The target was a short chain dehydrogenase from Pseudomonadota, possibly just one domain of the protein. Its binding site consisted of an exposed strand edge and the largely hydrophobic faces of the surrounding helices and loops.

Target sequence: MLDISQTDGLTTLQQHVQDRPLHFVFNAIGMLHDAASGIAPEKKLTDLDAEAMTRLFHINAITPALLLKSLEGNFKGRHQALFASLSARVGSIGDNRLGGWYAYRASKAAHNMLMKTAAVELRRLNPEMVVVCLHPGTTNTALSLPFQERVPEGKLFTPAFVAERLLAVLDELPQRESGLFVDWAGEPVPW

Starting minibinder, 64 residues: MKKKSNKLSFLLNISKKDKKKKEVEGLFFGGNKVKGEIKGTLDDFEEIYEKILKEIKEIFEEML

This is the structural model for those sequences.
């Protein structure tokens, strides 16, 4: 299996896609916690662990950026191209009222900065290129499971509902500014 | 005329820009790996839309 968190995985991906134009990439790479490695969202400052933080930054921010780097040649041109990358509202600096989850919040904020920066550059390489950061809401998934009891009734989305909503949001973006941060309802999320 | 332009306006713009090459290619990533790949033609954009929706849905299902 092709592990794109590793350099050889990215090289193999490039060899697979070669110079073919890519029109659509949906990136859902991400990690909040990992029981096998003992990574859990921090509840307080003294919970910070450098190795855990490094791992989250690598998966949530570095890997999506290096993925985008690896596909740069496939986005270059004049074809319609969309790179949609899952982010999270908790990665918003402007919306951070609750605190906690230091590494996850920071890694998604870094993800957002990297995606925004790439969006600016890639428009010079392809005027039709769009990079967008998406907040999918709280989906009934393993990523959200430990925290679902805090979600209001009717706000825990099924995979089918989220997929339909995200695709609808993406379908309405192509004439908009690249480098947006939006949620499943099409509403802007503060950076 | 179907209402597909509202659901496929991004993909329809692809068809307008590259009339000799009706191919559409997409990639889907989850976990640390490639989850899926779409290669197709715009001759039946309904089929391409359903493939994209299926891939995204499966990504969220596998997160369960």
């Amino acid at each position: 299996m092709l592990d794109i968190s590793q350099t050889d995985g990215l090289t193999t991906l490039q060899q697979h896609v070669q110079d073919r134009p890519l029109h659509f990439v949906f990136n859902a790479i991400g990690m909040l916690h990992d029981a096998a490695s003992g990574i859990a969202p921090e509840k307080k400052l003294t919970d910070l662990d450098a190795e855990a933080m490094t791992r989250l930054f690598h998966i949530n921010a570095i890997t999506p950026a290096l993925l985008l780097k690896s596909l740069e040649g496939n986005f270059k041109g004049r074809h319609q191209a969309l790179f949609a990358s899952l982010s999270a509202r908790v990665g918003s600096i402007g919306d951070n009222r609750l605190g906690g989850w230091y590494a996850y919040r920071a890694s998604k904020a870094a993800h957002n900065m990297l995606m925004k920066t790439a969006a600016v550059e890639l428009r010079r390489l392809n005027p039709e290129m769009v990079v967008v950061c998406l907040h999918p809401g709280t989906t009934n998934t393993a990523l959200s499971l430990p925290f679902q009891e805090r979600v209001p009734e009717g706000k825990l989305f099924t995979p089918a509902f989220v997929a339909e909503r995200l695709l609808a949001v993406l379908d309405e973006l192509p004439q908009r500014e690249s480098g947006l941060f939006v949620d499943w309802a099409g509403e802007p999320v503060p950076w | 005329m179907k209402k597909k332009s509202n659901k496929l306006s991004f993909l329809l713009n692809i068809s307008k820009k590259d009339k000799k090459k009706k191919e559409v290619e997409g990639l889907f990533f989850g976990g640390n790996k490639v989850k899926g790949e779409i290669k197709g033609t715009l001759d039946d954009f309904e089929e391409i839309y359903e493939k994209i929706l299926k891939e995204i849905k499966e990504i969220f299902e596998e997160m369960l």

The binder's first strand paired with the target backbone from His23 to Ala28. Its second helix lay against target Phe26, Ala163 and Leu167, and a loop near its N-terminus hydrogen-bonded to target Asp171. Each variant was built on the incumbent, the best design up to that point. All structures and changes in binding described here were computed, not measured.

## Variant 1

Predicted affinity after I14V and E25L was essentially unchanged, so the starting design stayed. Binder Val14 lost the isoleucine's packing against target His23 and Gln80. On the first strand, Leu25 gave up a salt bridge to target Arg20 but kept the packing and backbone pairing, suggesting that the charge was dispensable.

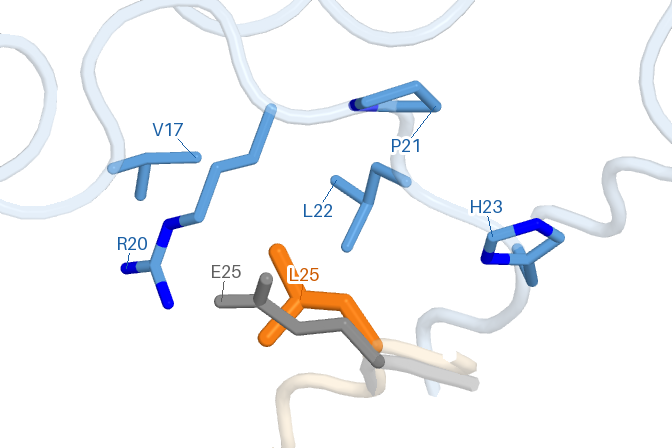
E25L is shown with the old side chain gray, the new one orange, and target residues, including Arg20 and Leu22, blue. These views use one predicted model apiece and draw its polar contacts as dashes; the text follows the consensus of the predictions, so the two can differ.

## Variant 2

If I had to sum up the prediction for S9N, I14P and L64Q in a word, it'd be better. Binder Asn9 still held target Asp171, Pro14 made no lasting contact, and the terminal Gln64 hydrogen-bonded to the backbone of target Asn140. Binder Phe10 also gained packing against target Leu167, Leu170 and Asp171, perhaps because its loop settled differently. No substitution could be credited alone, and all three were carried forward.

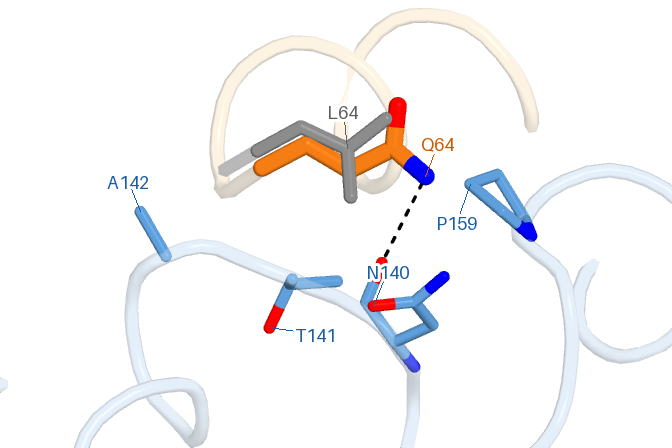
L64Q is shown beside target Asn140, Thr141, Ala142 and Pro159.

## Variant 3

The predicted effect of F29Y and Q64Y was much weaker binding, and both were discarded. On the binder strand, Tyr29 touched the same target residues as phenylalanine: Ile4, Leu13, Val25, Ile29 and Leu67. I suspect that burying a hydroxyl among these hydrocarbons was costly. However, binder Tyr64 also traded the hydrogen bond to target Asn140 for one to Phe157, so the blame may have been shared.

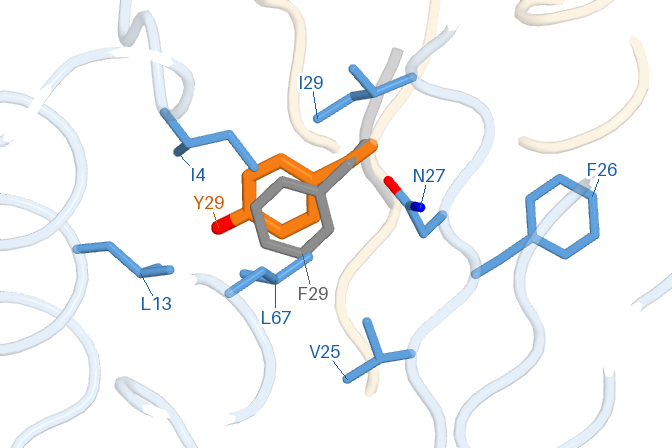
F29Y is shown among target Ile4, Leu13, Val25, Ile29 and Leu67.

## Variant 4

Computed affinity after M1Y, N9S and L12R was about the same, and the incumbent stood. Binder positions 1 and 12 had little contact before or after, while Ser9 replaced packing against target Asp171 with another hydrogen bond. Either small polar residue seemed acceptable there.

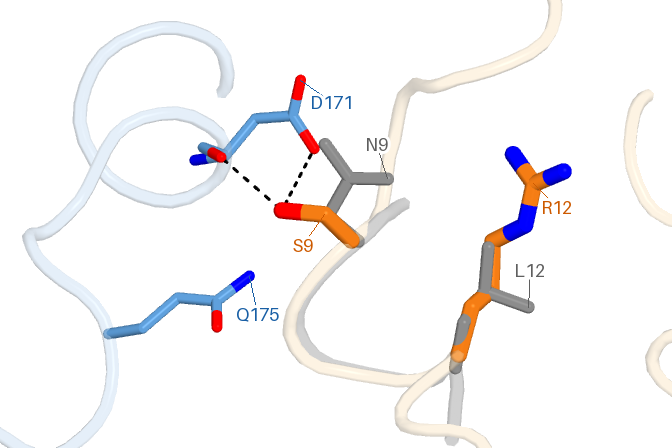
N9S and L12R are shown with target Asp171 and Gln175.

## Variant 5

In a word, the prediction for L11Q, N13T and K57V was worse, and none was kept. In the binder loop, Gln11 moved from target His23 to Gln80, Thr13 made no stable contact, and Phe10 lost target Leu167 and Leu170. On the helix, Val57 exchanged target Pro159 for Ala163. Poorer loop packing was a plausible cause, though inseparable from the helix change.

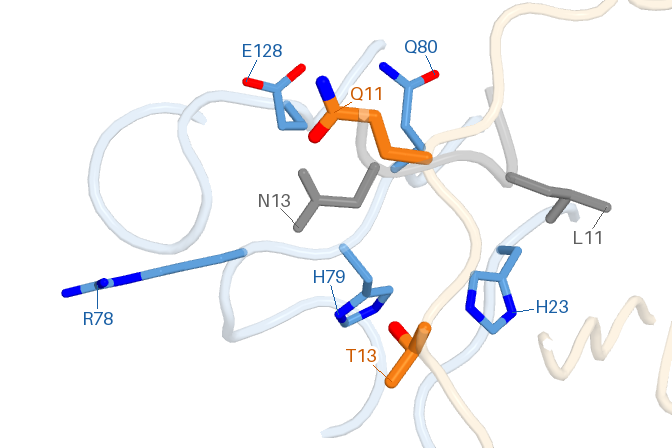
L11Q and N13T are shown near target His23 and Gln80, with the old binder laid onto the new pose.

## Variant 6

S5N and L8F were expected to weaken binding, so the incumbent remained. Binder Asn5 lost a glancing contact, whereas Phe8 added packing against target Leu167 and Asp171. Its neighbours may have paid for that bulk: binder Asn9 lost a hydrogen bond to the target Asp171 backbone, and Phe10 left target Leu170.

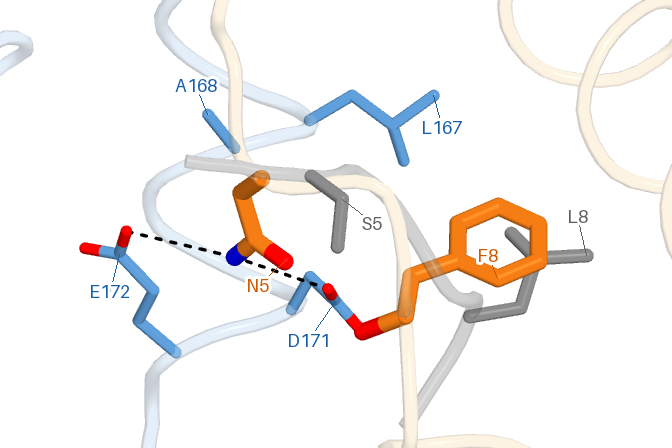
L8F and S5N are shown with target Leu167, Ala168, Asp171 and Glu172.

## Variant 7

Modelled affinity after K2S, L8G and E25H hardly moved, and none was retained. Binder Ser2 was free of the target, and Gly8 lost the backbone hydrogen bond to target Asp171. Binder His25 exchanged the salt bridge for contacts with target Val17 and Pro21. Binder Phe10 lost target Leu167 and Leu170, but binder Leu11 and Leu12 picked up Leu167 and Asp171 respectively, which may have compensated.

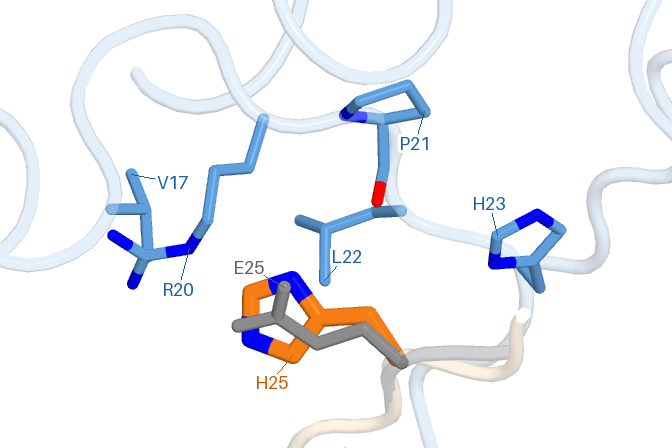
E25H is shown beside target Val17, Arg20, Pro21 and Leu22.

## Variant 8

My word for the predicted effect of N6Y, E25Y and I52V would be neutral, and the incumbent held. Binder Tyr25 lost the salt bridge but spread across target Val17, Arg20, Pro21 and Leu22. Meanwhile, the shorter Val52 on the binder helix no longer reached target Phe24, and Tyr6 made no persistent contact. A gain and a loss may have cancelled.

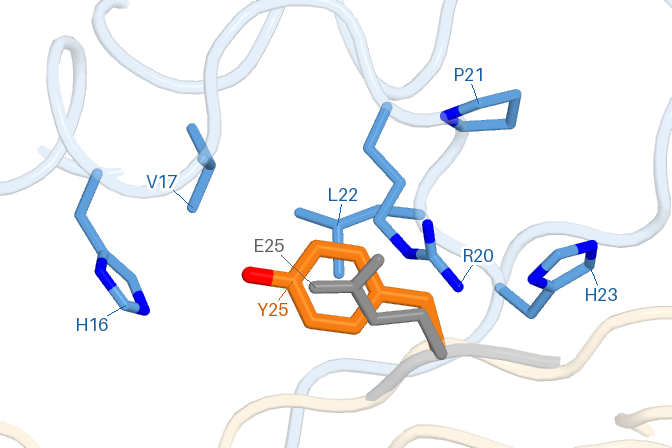
E25Y is shown with target Val17, Arg20, Pro21 and Leu22.

## Variant 9

The computed effect of N9Y and E25V was weaker binding, and both were dropped. Binder Tyr9 only grazed target Asp171, losing the asparagine's hydrogen bonds, and neighbouring Phe10 came away from target Phe24, Leu82 and Leu167. Binder Val25 surrendered the salt bridge without adding any packing. Either change could have hurt.

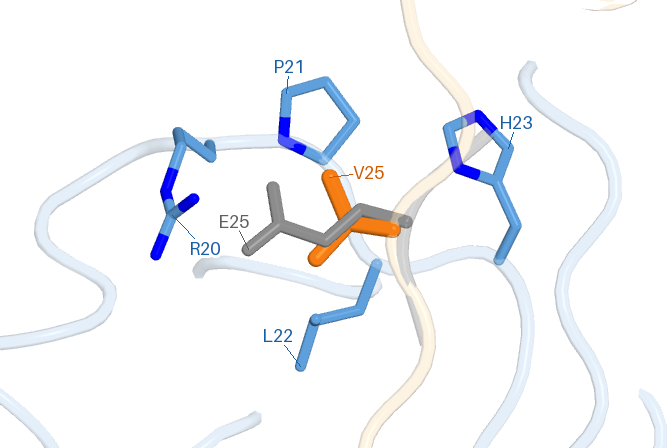
E25V is shown beside target Arg20, Pro21, Leu22 and His23.

## Variant 10

Predicted affinity after L27Y, F29H and L53R was sharply reduced, leaving the incumbent in place. Binder Tyr27 lost its backbone pairing with target Phe24. The smaller, more polar His29 kept only target Ile29 from the hydrophobic pocket, and Arg53 on the helix lost target Ala163 and Glu164. Adding polarity to both strand and helix probably suited this apolar surface poorly.

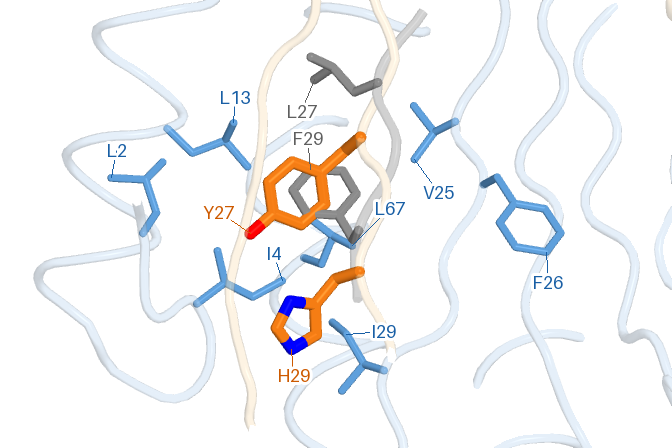
F29H and L27Y are shown among target Ile4, Leu13, Val25, Phe26 and Ile29.

## Variant 11

For K21S and E25Y, the prediction in a word was better, and both entered the incumbent. Binder position 21 had no sustained contact either way. Tyr25 kept the strand pairing and laid its ring against target Val17, Arg20 and Leu22, while binder Phe29 additionally reached target Leu71. The tyrosine seemed the likelier contributor, provided its companions had masked it in variant 8, but an indirect effect of Ser21 remained possible.

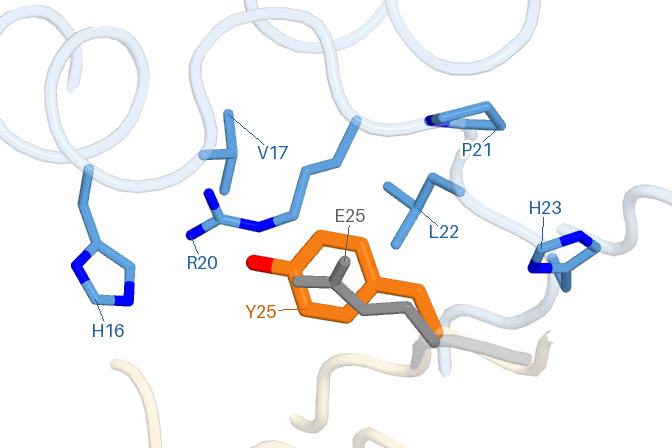
E25Y is shown alongside target His16, Val17, Arg20 and Leu22.

## Variant 12

K7F and Y25N were predicted to make binding weaker, and neither was adopted. Binder Asn25 hydrogen-bonded to the backbone of target Pro21 but lost the ring's packing against Val17 and Arg20. In the binder loop, Phe7 gained target Ala81 and Leu82 as Phe10 lost target Phe24 and Leu82, as though the two rings competed for one surface.

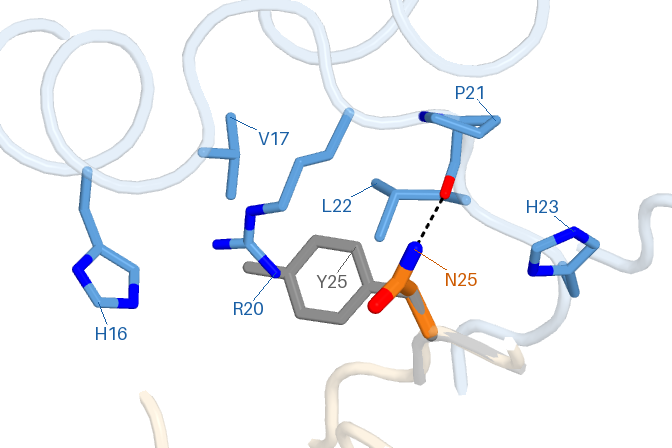
Y25N is shown with target Val17, Arg20, Pro21 and Leu22.

## Variant 13

Expected affinity after G26V and V34L was roughly unchanged, so the incumbent stayed. On the binder strands, Val26 and Leu34 replaced marginal contacts with packing against target Phe24 and Leu2, respectively. However, binder Phe28 lost target Phe24 and binder Asn32 lost target Ser5. The extra bulk apparently just redistributed the packing.

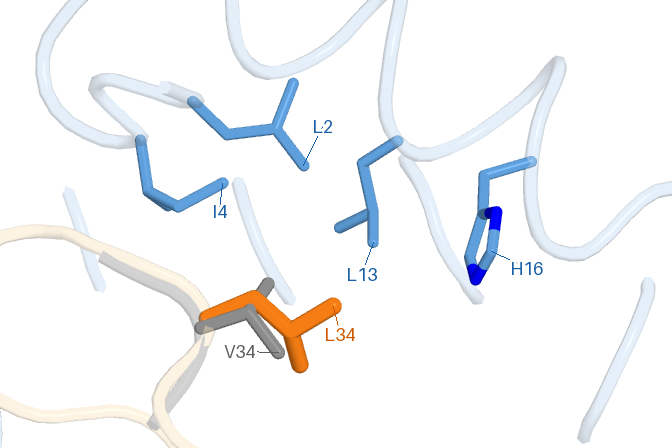
V34L is shown near target Leu2, Ile4, Leu13 and His16.

## Variant 14

I'd sum up the modelled result of N6P, F10Y and N32G as worse, and all were discarded. Binder Tyr10 left the hydrophobic patch around target Phe24, Leu82, Leu167 and Leu170 for Gln175, and its neighbours Asn9 and Leu11 lost contacts too. Binder Pro6 remained peripheral, while Gly32 kept its backbone pairing but lost target Ser5. The added hydroxyl was my main suspect, although it was not tested alone.

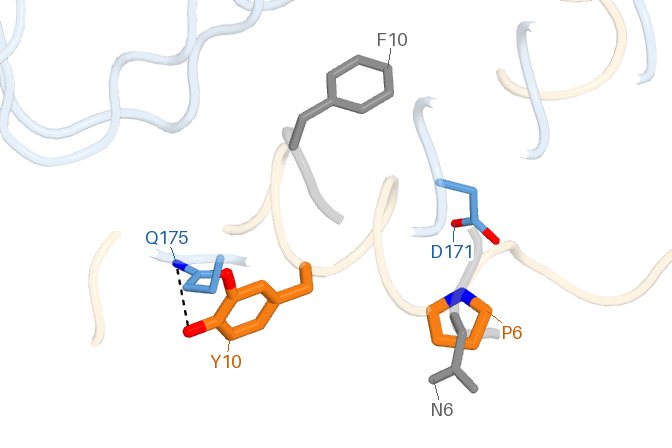
F10Y and N6P are shown with target Asp171 and Gln175, with the old binder superimposed on the new pose.

## Variant 15

The expected effect of K7F, Y25N and G26V was weaker binding, and the incumbent was retained. As in variant 12, binder Phe7 took up target Leu82, binder Phe10 lost target Phe24 and Leu82, and Asn25 fell short of target Val17. Binder Val26 added packing against target Phe24, evidently too little to rescue the pair.

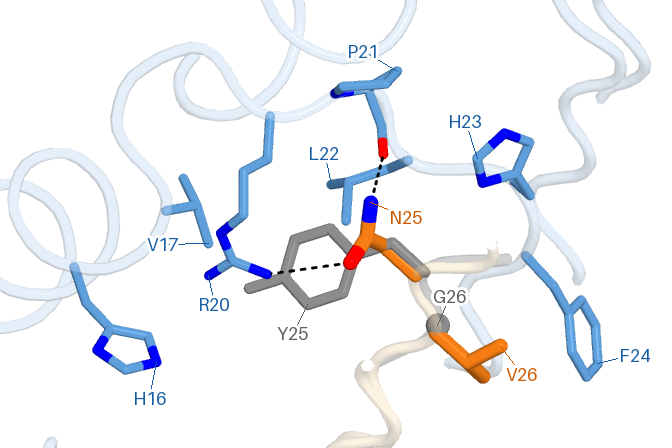
Y25N and G26V are shown beside target Arg20, Pro21, Leu22 and Phe24.

## Variant 16

Predicted affinity after P14I, Y25E and T41S was reduced, and none was carried forward. Binder Ile14 recovered target His23 and Gln80, and Glu25 regained the salt bridge to target Arg20 while losing Val17. Binder position 41 stayed out of contact, and Phe10 lost target Leu167 and Leu170. The restored contacts seemed to be worth less than the packing they replaced.

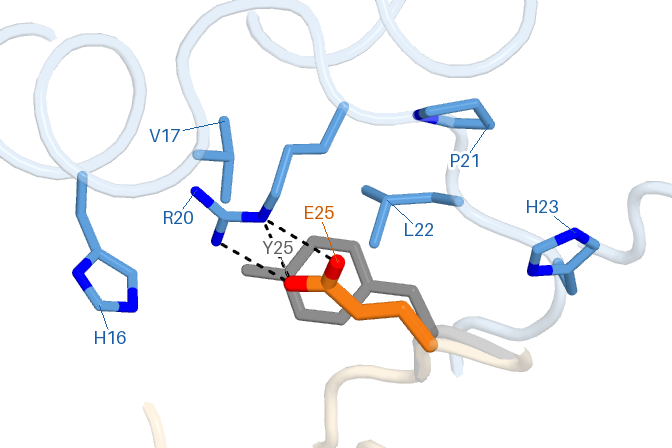
Y25E is shown with target Val17, Arg20, Leu22 and His23.

## The final design

Variant 11 was the best overall, carrying S9N, I14P, K21S, E25Y and L64Q. It was predicted to bind far better than the starting design, with a confidently modelled interface.

Final sequence: MKKKSNKLNFLLNPSKKDKKSKEVYGLFFGGNKVKGEIKGTLDDFEEIYEKILKEIKEIFEEMQ

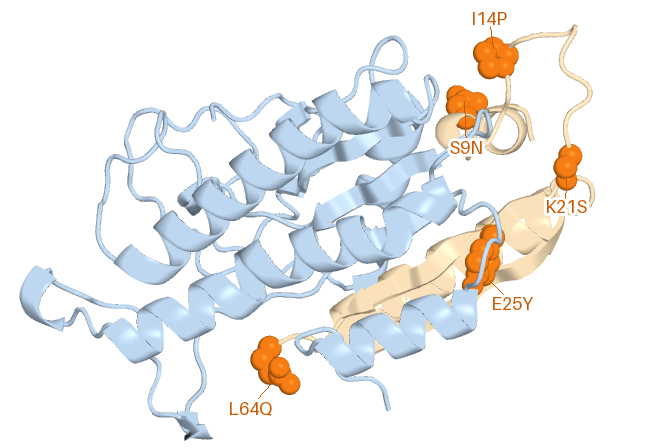
The final complex is shown with the target pale blue, the binder pale orange, and side chains that differ from the start as orange spheres.

## What the target wanted

The predictions favored a binder strand paired with the target's strand edge, with hydrophobic side chains at positions 27 to 29. Binder Phe29 filled the pocket around target Leu13, Val25 and Leu67, and both of the largest setbacks included a more polar ring there. At binder position 25, tyrosine covering target Val17, Arg20 and Leu22 appeared preferable to a salt bridge.

The binder helix supplied an apolar face, with Ile52, Leu53, Ile56, Ile59 and Phe60 covering target Phe24, Phe26 and the helix from Pro159 to Leu167, although most of that face went untested. In the binder loop, the predictions favored Phe10 on the hydrophobic patch by target Leu82 and Leu167, preceded by asparagine or serine to hydrogen-bond with target Asp171. Binder Pro14 and Gln64 accompanied an improvement, without individual proof.

Because substitutions always came in groups, the things to avoid were inferences too: polar groups at binder positions 10 and 29, and aromatic residues at 7 to 9, which repeatedly coincided with lost Phe10 packing and weaker predicted binding.